The target is a transcriptional regulatory protein from Alphaproteobacteria, possibly a single domain of it: MMQGNEGAVDLVALETERGRNLRQLLLAAARHVGRDVVDGLHARGHDALGSTHTTLLSNMDLAGGTITETAERAGITKQAMGRLASDLHAAGYLEISVGEHDARARTLTLTAEGQRLMLDSLEVMNTLERQYTNMIGKERFAALVEALQALVSDLQER

The starting design is a helical minibinder of 87 residues: NEELIFEFFFAFDELDDILDRKIKEAKSSEGGDEELIEKLEQLKSEANAAYKELIRVLKEGGEDEGEKIKRLIKKLERLVKEAEKAS

Predicted starting complex, target first:
Amino acid sequence: MMQGNEGAVDLVALETERGRNLRQLLLAAARHVGRDVVDGLHARGHDALGSTHTTLLSNMDLAGGTITETAERAGITKQAMGRLASDLHAAGYLEISVGEHDARARTLTLTAEGQRLMLDSLEVMNTLERQYTNMIGKERFAALVEALQALVSDLQER
Amino acid sequence: NEELIFEFFFAFDELDDILDRKIKEAKSSEGGDEELIEKLEQLKSEANAAYKELIRVLKEGGEDEGEKIKRLIKKLERLVKEAEKAS
């Protein structure tokens, strides 16, 4: 019960319920997984990357897509995505092409080093998933991934 | 001049984000504010003209390329202020 006999709010019980809600769990997991990904990429020689740069990499169209489309998929502004693209370009991972008529048509293309980064990212994720599987068990991890896939799919369709 | 080109795009993207948001808001307001929408679309046209000029400047090159890009950046910064004030 969230309230005592005299109607006072039980702050200890409230704090416990806040720690268990879906939003807080998702944010905490994303922070920890994000740090692990960046650490794994640093260990493979990609020292210029921070956690925000993975937002671009996760949302770019590997066949070549625009900064505008990438920003839309990521849920951030074009200005913010443009900054991430500029950082990755300076680090040698991306080329940014410009069109003659429309700045929204700027496209992102991986360099050879960018392709290596994407492959290393997949290997880092495979390693982390094995580690998380060992931490919570194969059945729990598989169920978690399946449930998240279903939830995200349904939320994106509505 | 690569740094200046990215500064241009930072300003362009800021302006474009503001204009898209305000046009959407103006279209959803009761009755639609056609004069505001026209003003915002004019600013959007001016931003696109600045981009086309950037491309022309880059194709020409020359020793004054950086100064031309800096002038385009200042134009975009002025347009940002106009877009923010439009109501």

The site combines a helical stretch of the target, from K78 to H89, with a loop running from V98 to R106. The binder's first helix lays F6, F9, F10 and F12 against this surface and turns D13, D16, D17 and D20 toward the target's basic K78, R104 and R106. Its second helix meets the loop through Y51, I55 and K59.

All structures and outcomes here are computed rather than measured, with shifts in binding reflecting how a model rates each predicted interface. Each variant is made from, and compared with, the best design so far, called the baseline.

The first variant changes E to K at position 2 and K to R at position 59. The binder's E2 hydrogen-bonds to target H89, and its K59 forms a salt bridge with target E100. It would seem that the pair leaves predicted affinity far lower. The model cannot place the binder with confidence, so there are no new contacts to read. Reversing the charge at position 2 is chemically the harsher change, but either could be responsible.

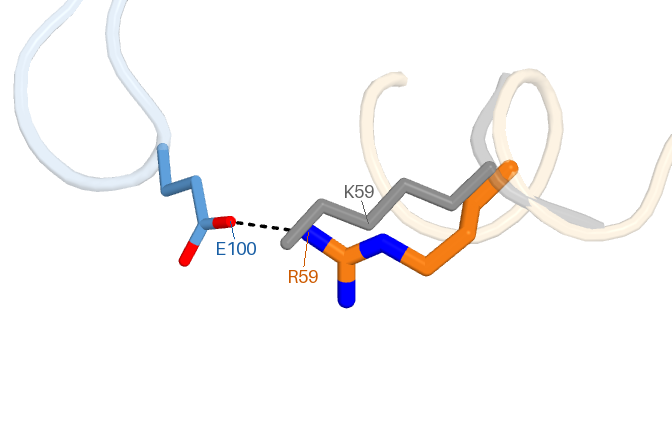
K to R at position 59 beside target E100, with the old side chain gray, the new one orange and the target blue. In every panel, a dashed line is a polar contact in that particular model; only those that persist from model to model count as bonds in the text.

Next come E to G at position 2, E to T at position 14 and Y to L at position 51. E2 meets target H89 and E14 rests on target Q79, while Y51 lies along the target's loop and hydrogen-bonds to its G99 backbone. With these changes, the binder is predicted to hold the target much less firmly. No reliable arrangement emerges. Leucine lacks tyrosine's ring and hydroxyl, and glycine tends to loosen a helix, so several causes are plausible.

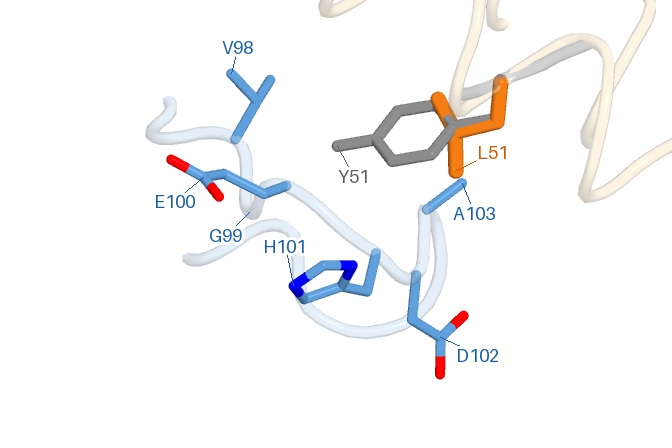
Y to L at position 51, overlaid on the baseline's pose beside target residues V98 to A103.

On the second helix, A to M at position 47 and N to D at position 48 replace residues with no steady target contact. Modelled binding remains comparable, and the baseline is kept. M47 only grazes target R104, while D48 forms a salt bridge with it. The bridge may be worth little here, or the methionine may offset it.

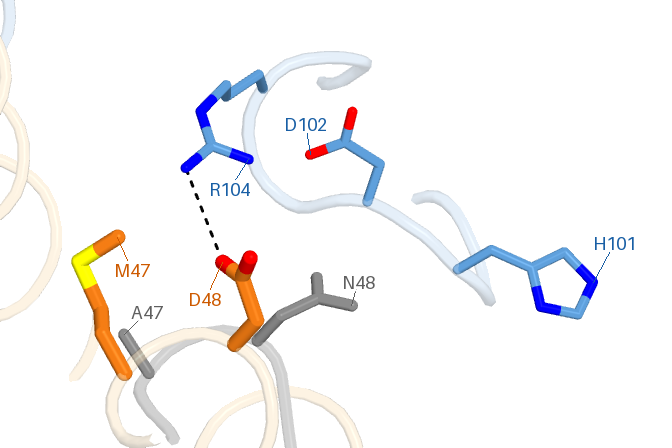
N to D at position 48 and A to M at position 47, near target H101, D102 and R104.

Another variant combines D to I at position 13 with E to R at position 14. Both original residues lean on target Q79, and D13 also touches the target's K78 and pairs with its R106. Predicted affinity comes out far lower. The binder's placement becomes uncertain, perhaps because removing acids and adding an arginine suits such a positive patch poorly.

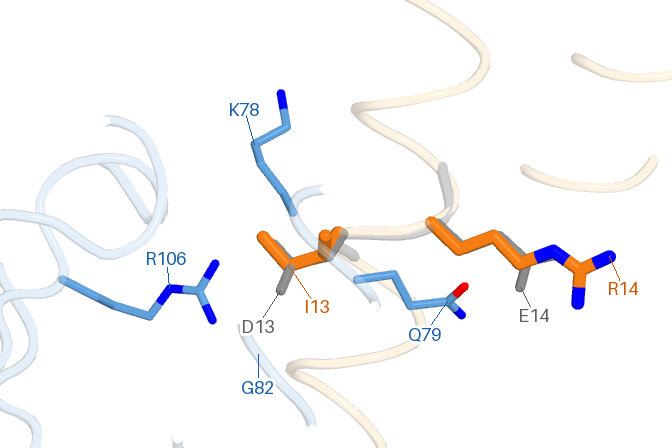
D to I at position 13 and E to R at position 14, on the baseline's pose with target K78, Q79 and R106.

The following changes are F to V at position 9, F to L at position 10 and I to Y at position 55. F9 sits against target V98, A103 and R106, F10 against target Q79, R83 and S86, and I55 against target V98 and E100. The binder's computed hold is much weaker, and no convincing complex forms. The smaller side chains may leave gaps, or the tyrosine may crowd the loop.

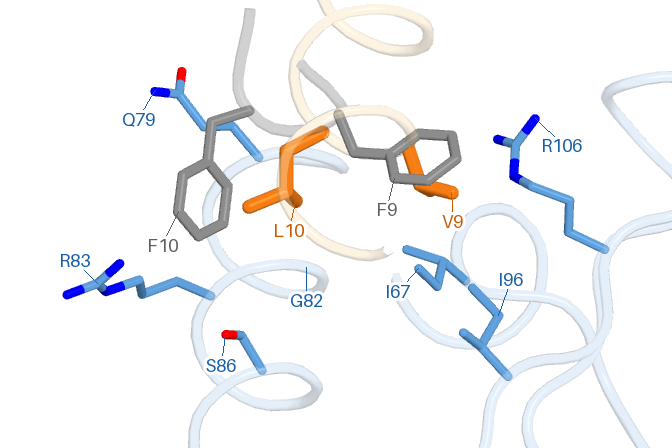
F to V at position 9 and F to L at position 10, with target Q79, R83, S86 and R106.

E to Y at position 14 arrives with D to L at position 16 and K to I at position 59. E14 touches target Q79, D16 pairs with target K78 and R104, and K59 pairs with target E100. Predicted binding deteriorates sharply. The model settles on no clear pose, possibly because uncharged side chains cannot replace those salt bridges.

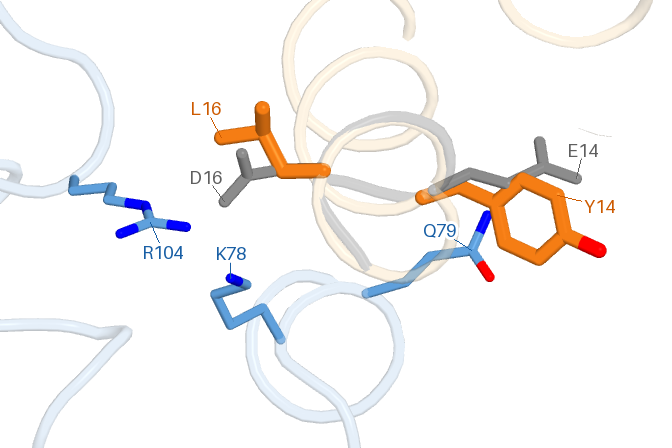
E to Y at position 14 and D to L at position 16, on the baseline's pose with target K78, Q79 and R104.

The next variant carries F to V at position 9, D to N at position 13 and K to L at position 59. F9 and D13 both engage target R106, by packing and by charge respectively, and K59 reaches target E100. These changes would seem to leave modelled affinity far lower. No trustworthy contacts can be read. Asparagine keeps aspartate's shape without its charge and valine is short, so the grip on R106 may suffer in both respects.

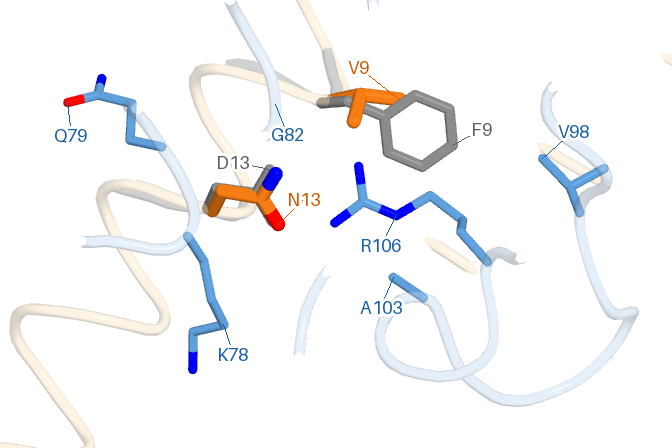
D to N at position 13 and F to V at position 9, on the baseline's pose with target K78, V98 and R106.

A to R at position 47 and R to K at position 56 alter second-helix residues that make no lasting contact with the target. With them, the binder is expected to hold on far less firmly. Its position is unresolved, and the old contacts do not explain why. Repulsion between the new R47 and target R104 is one guess.

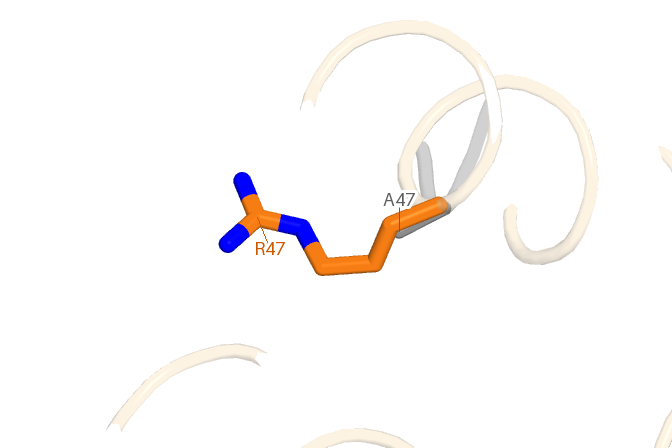
A to R at position 47, with no target residue near enough to draw.

Then come D to A at position 20 and K to Q at position 59. D20 forms salt bridges with target K78 and R104, as K59 does with target E100. Computed binding deteriorates greatly, leaving no dependable pose. Losing charge pairs on both helices is a likely cause, though their shares cannot be separated.

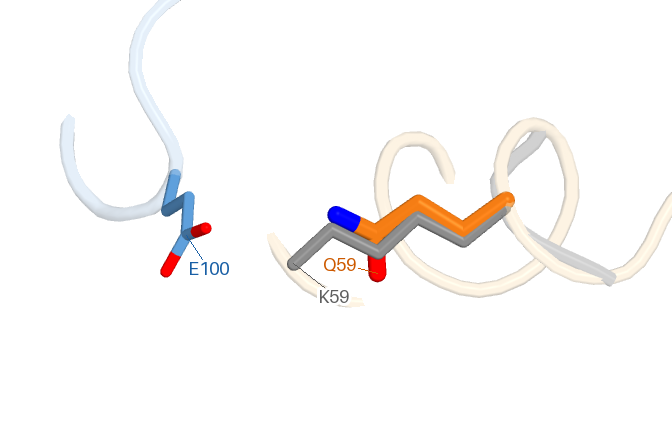
K to Q at position 59, overlaid on the baseline's pose beside target E100.

A further variant makes D to E at position 16, K to R at position 44 and K to L at position 59. D16 pairs with target K78 and R104, K44 sits near the like charge of that same arginine, and K59 pairs with target E100. Predicted affinity ends up much lower. The model cannot settle the complex. Leucine gives up a salt bridge, and the other changes, although they conserve charge, alter its reach and may contribute.

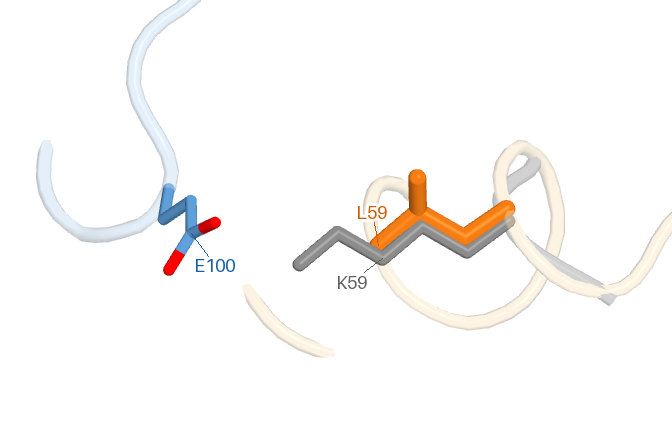
K to L at position 59, set on the baseline's pose next to target E100.

N to D at position 48 is now paired with S to Q at position 87, the binder's last residue. Neither original residue steadily touches the target. With this pair, the binder is predicted to hold the target more firmly, and both changes enter the baseline. D48 bridges to target R104 and Q87 makes no steady contact, while binder D17 loses its salt bridge to target K78. The new bridge is the visible candidate, but it brought no net gain alongside M47, so the accompanying change seems to matter too.

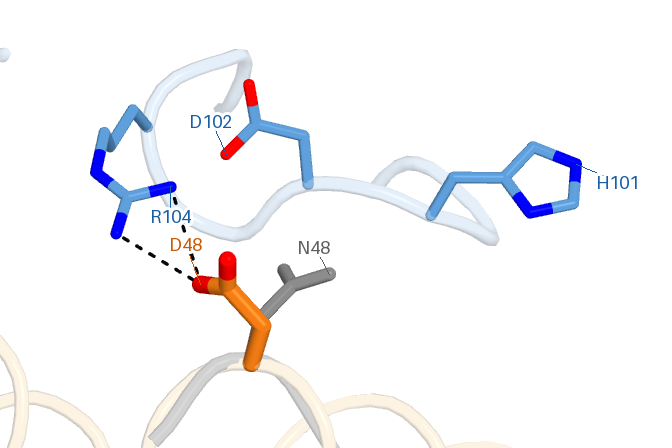
N to D at position 48, with target H101, D102 and R104.

From this baseline come F to L at position 9, D to Q at position 16 and K to Q at position 52. F9 rests on target V98 and R106, D16 pairs with target K78 and R104, and K52 just brushes target E100 and H101. Modelled binding falls steeply, and the binder has no assured placement. Loss of the ring or the acid seems a likelier cause than loss of the marginal lysine.

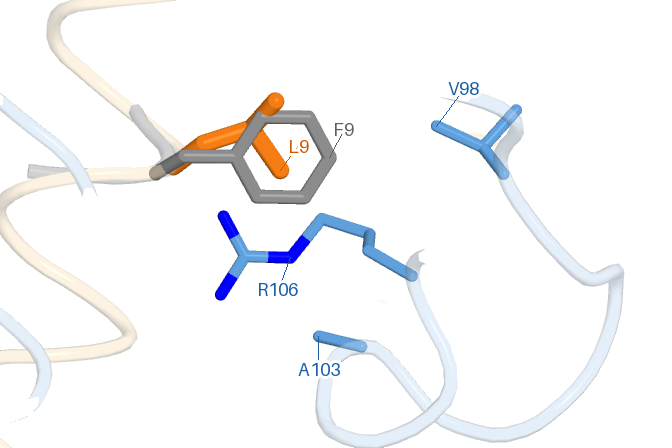
F to L at position 9, on the baseline's pose with target V98, A103 and R106.

The next changes are E to D at position 14 and D to T at position 17. In this baseline E14 hydrogen-bonds to target Q79, while D17 lies against target T77 and K78 and hydrogen-bonds to the backbone of K78 and Q79. It would seem that computed affinity is left far lower. D14 still touches Q79 and T17 touches T77, but those hydrogen bonds are gone, and binder F10 shifts from target Q79 to S86. Aspartate suits the exposed backbone amides at the start of a helix, a role threonine probably fills poorly here.

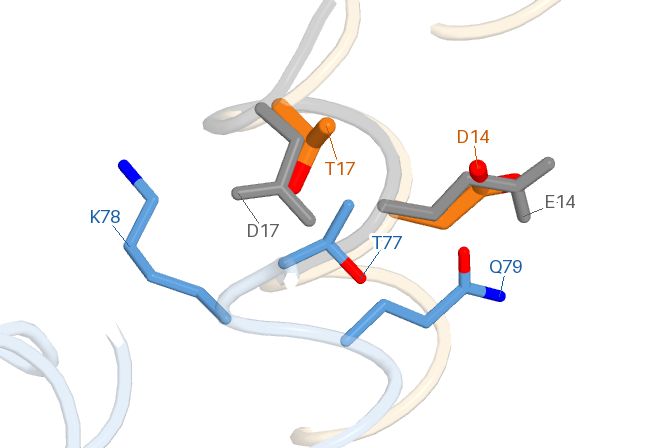
D to T at position 17 and E to D at position 14, with target T77, K78 and Q79.

E to N at position 2, F to V at position 9 and F to A at position 12 all fall on the first helix. E2 bonds to target H89, F9 contacts target V98 and R106, and F12 covers target A103 and R104. The binder's predicted grip is much looser. No well-defined complex results, plausibly because much of the nonpolar surface facing the loop is gone.

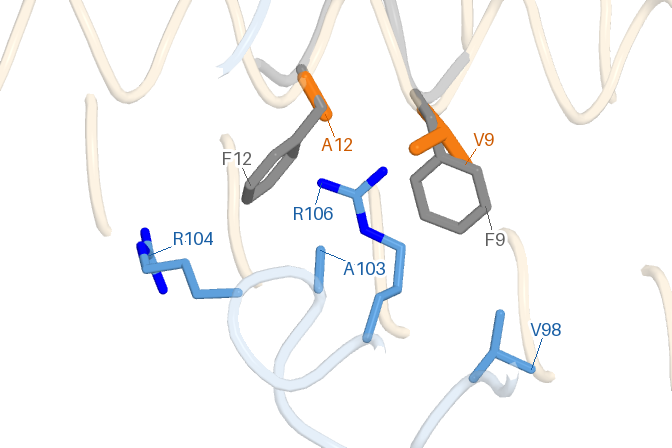
F to V at position 9 and F to A at position 12, on the baseline's pose with target V98, A103, R104 and R106.

Another variant joins K to L at position 44 with Y to L at position 51. K44 lies near the positive target R104, and Y51 spans target G99, H101, D102 and A103. Binding deteriorates severely in the prediction, and the pose is uncertain. Any relief from charge repulsion may be outweighed by losing tyrosine's packing and backbone hydrogen bond.

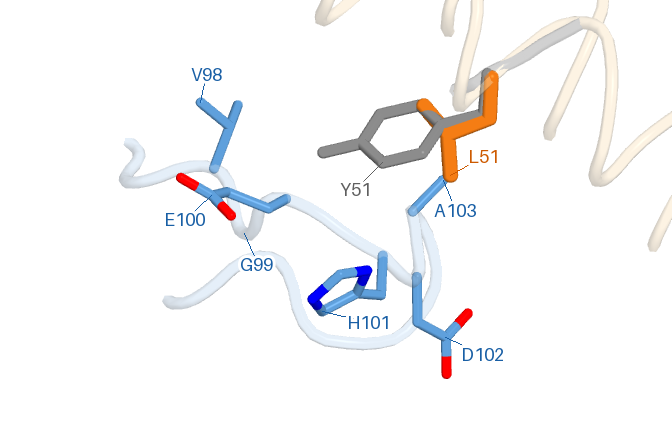
Y to L at position 51, placed on the baseline's pose along target V98 to A103.

E to L at position 2 and Y to K at position 51 replace the residues that hydrogen-bond to target H89 and the target's G99 backbone. Together they leave expected affinity far lower. The model offers no firm placement. Lysine, like leucine, probably cannot mimic a flat ring against the loop, although Y51 has not been changed alone.

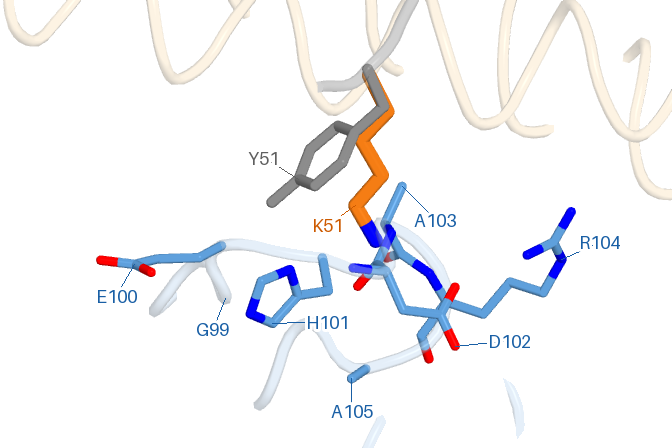
Y to K at position 51, overlaid on the baseline's pose beside target G99 to A105.

E to D at position 14 returns, now with D to N at position 48. E14 hydrogen-bonds to target Q79, and D48 pairs with target R104. With these changes, the modelled binder holds the target less firmly. The shorter D14 touches Q79 without the hydrogen bond, N48 has no steady contact, and binder F10 again moves from target Q79 to S86. Either lost bond could matter. The drop is milder than when D14 came with T17, which suggests that D17 is important.

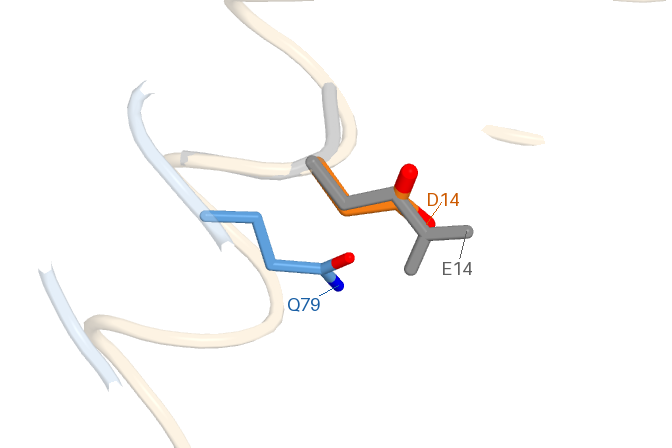
E to D at position 14, beside target Q79.

F to D at position 10 comes with R to E at position 21 and G to A at position 66. F10 lies against target Q79 and R83, whereas R21 in the first helix and G66 in the third have no stable target contact. Predicted binding improves greatly, and all three changes are kept. D10 forms a salt bridge with R83 and both packs against and hydrogen-bonds to Q79, so an acid plausibly suits these polar neighbours better than a ring. E21 and A66 stay out of the interface but may help through overall charge and helix stability, so D10 cannot take sole credit.

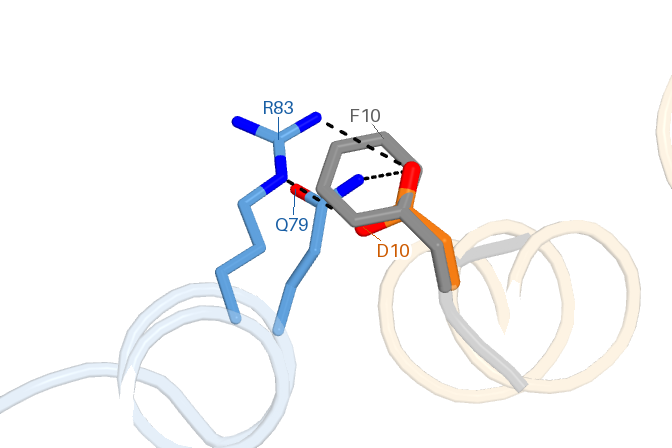
F to D at position 10, with target Q79 and R83.

This variant is the best overall, with a confidently modelled interface and predicted binding far above that of the starting design: NEELIFEFFDAFDELDDILDEKIKEAKSSEGGDEELIEKLEQLKSEADAAYKELIRVLKEGGEDEAEKIKRLIKKLERLVKEAEKAQ

It differs from the start by carrying D10, E21, D48, A66 and Q87.

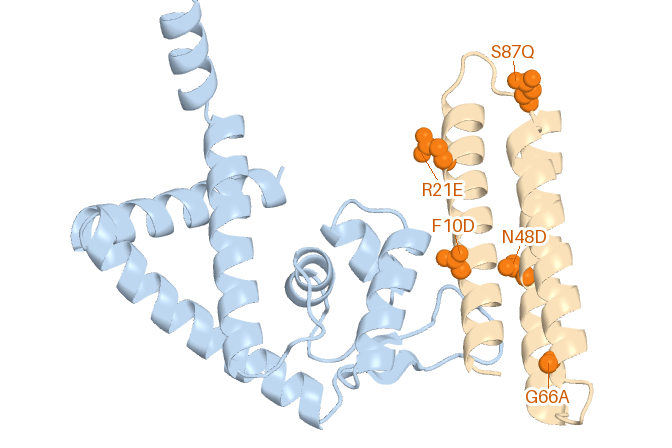
The whole final complex, with the target pale blue, the binder pale orange and the side chains that differ from the start as orange spheres.

The predictions favor a binder that presents acids to this target's basic residues: D10 to target R83, D13 to target R106, D16 and D20 to target K78, and D16 and D48 to target R104. Geometry appears to count alongside charge, with binder D17 accepting hydrogen bonds from the target's backbone at K78 and Q79, and glutamate at binder position 14 reaching Q79 better than aspartate.

Against the target's loop, they favor aromatic side chains at binder positions 9, 12 and 51, the last a tyrosine that can bond to the backbone of target G99. Around the edges, the best design keeps F6 against target R83 and S86, E2 at target H89 and K59 at target E100.

The predictions disfavor shrinking the loop-facing rings, neutralizing the interface acids, replacing K59 or adding positive charge near the target's basic patch. Because every variant carries several changes, these preferences are firmer as a pattern than for any single position.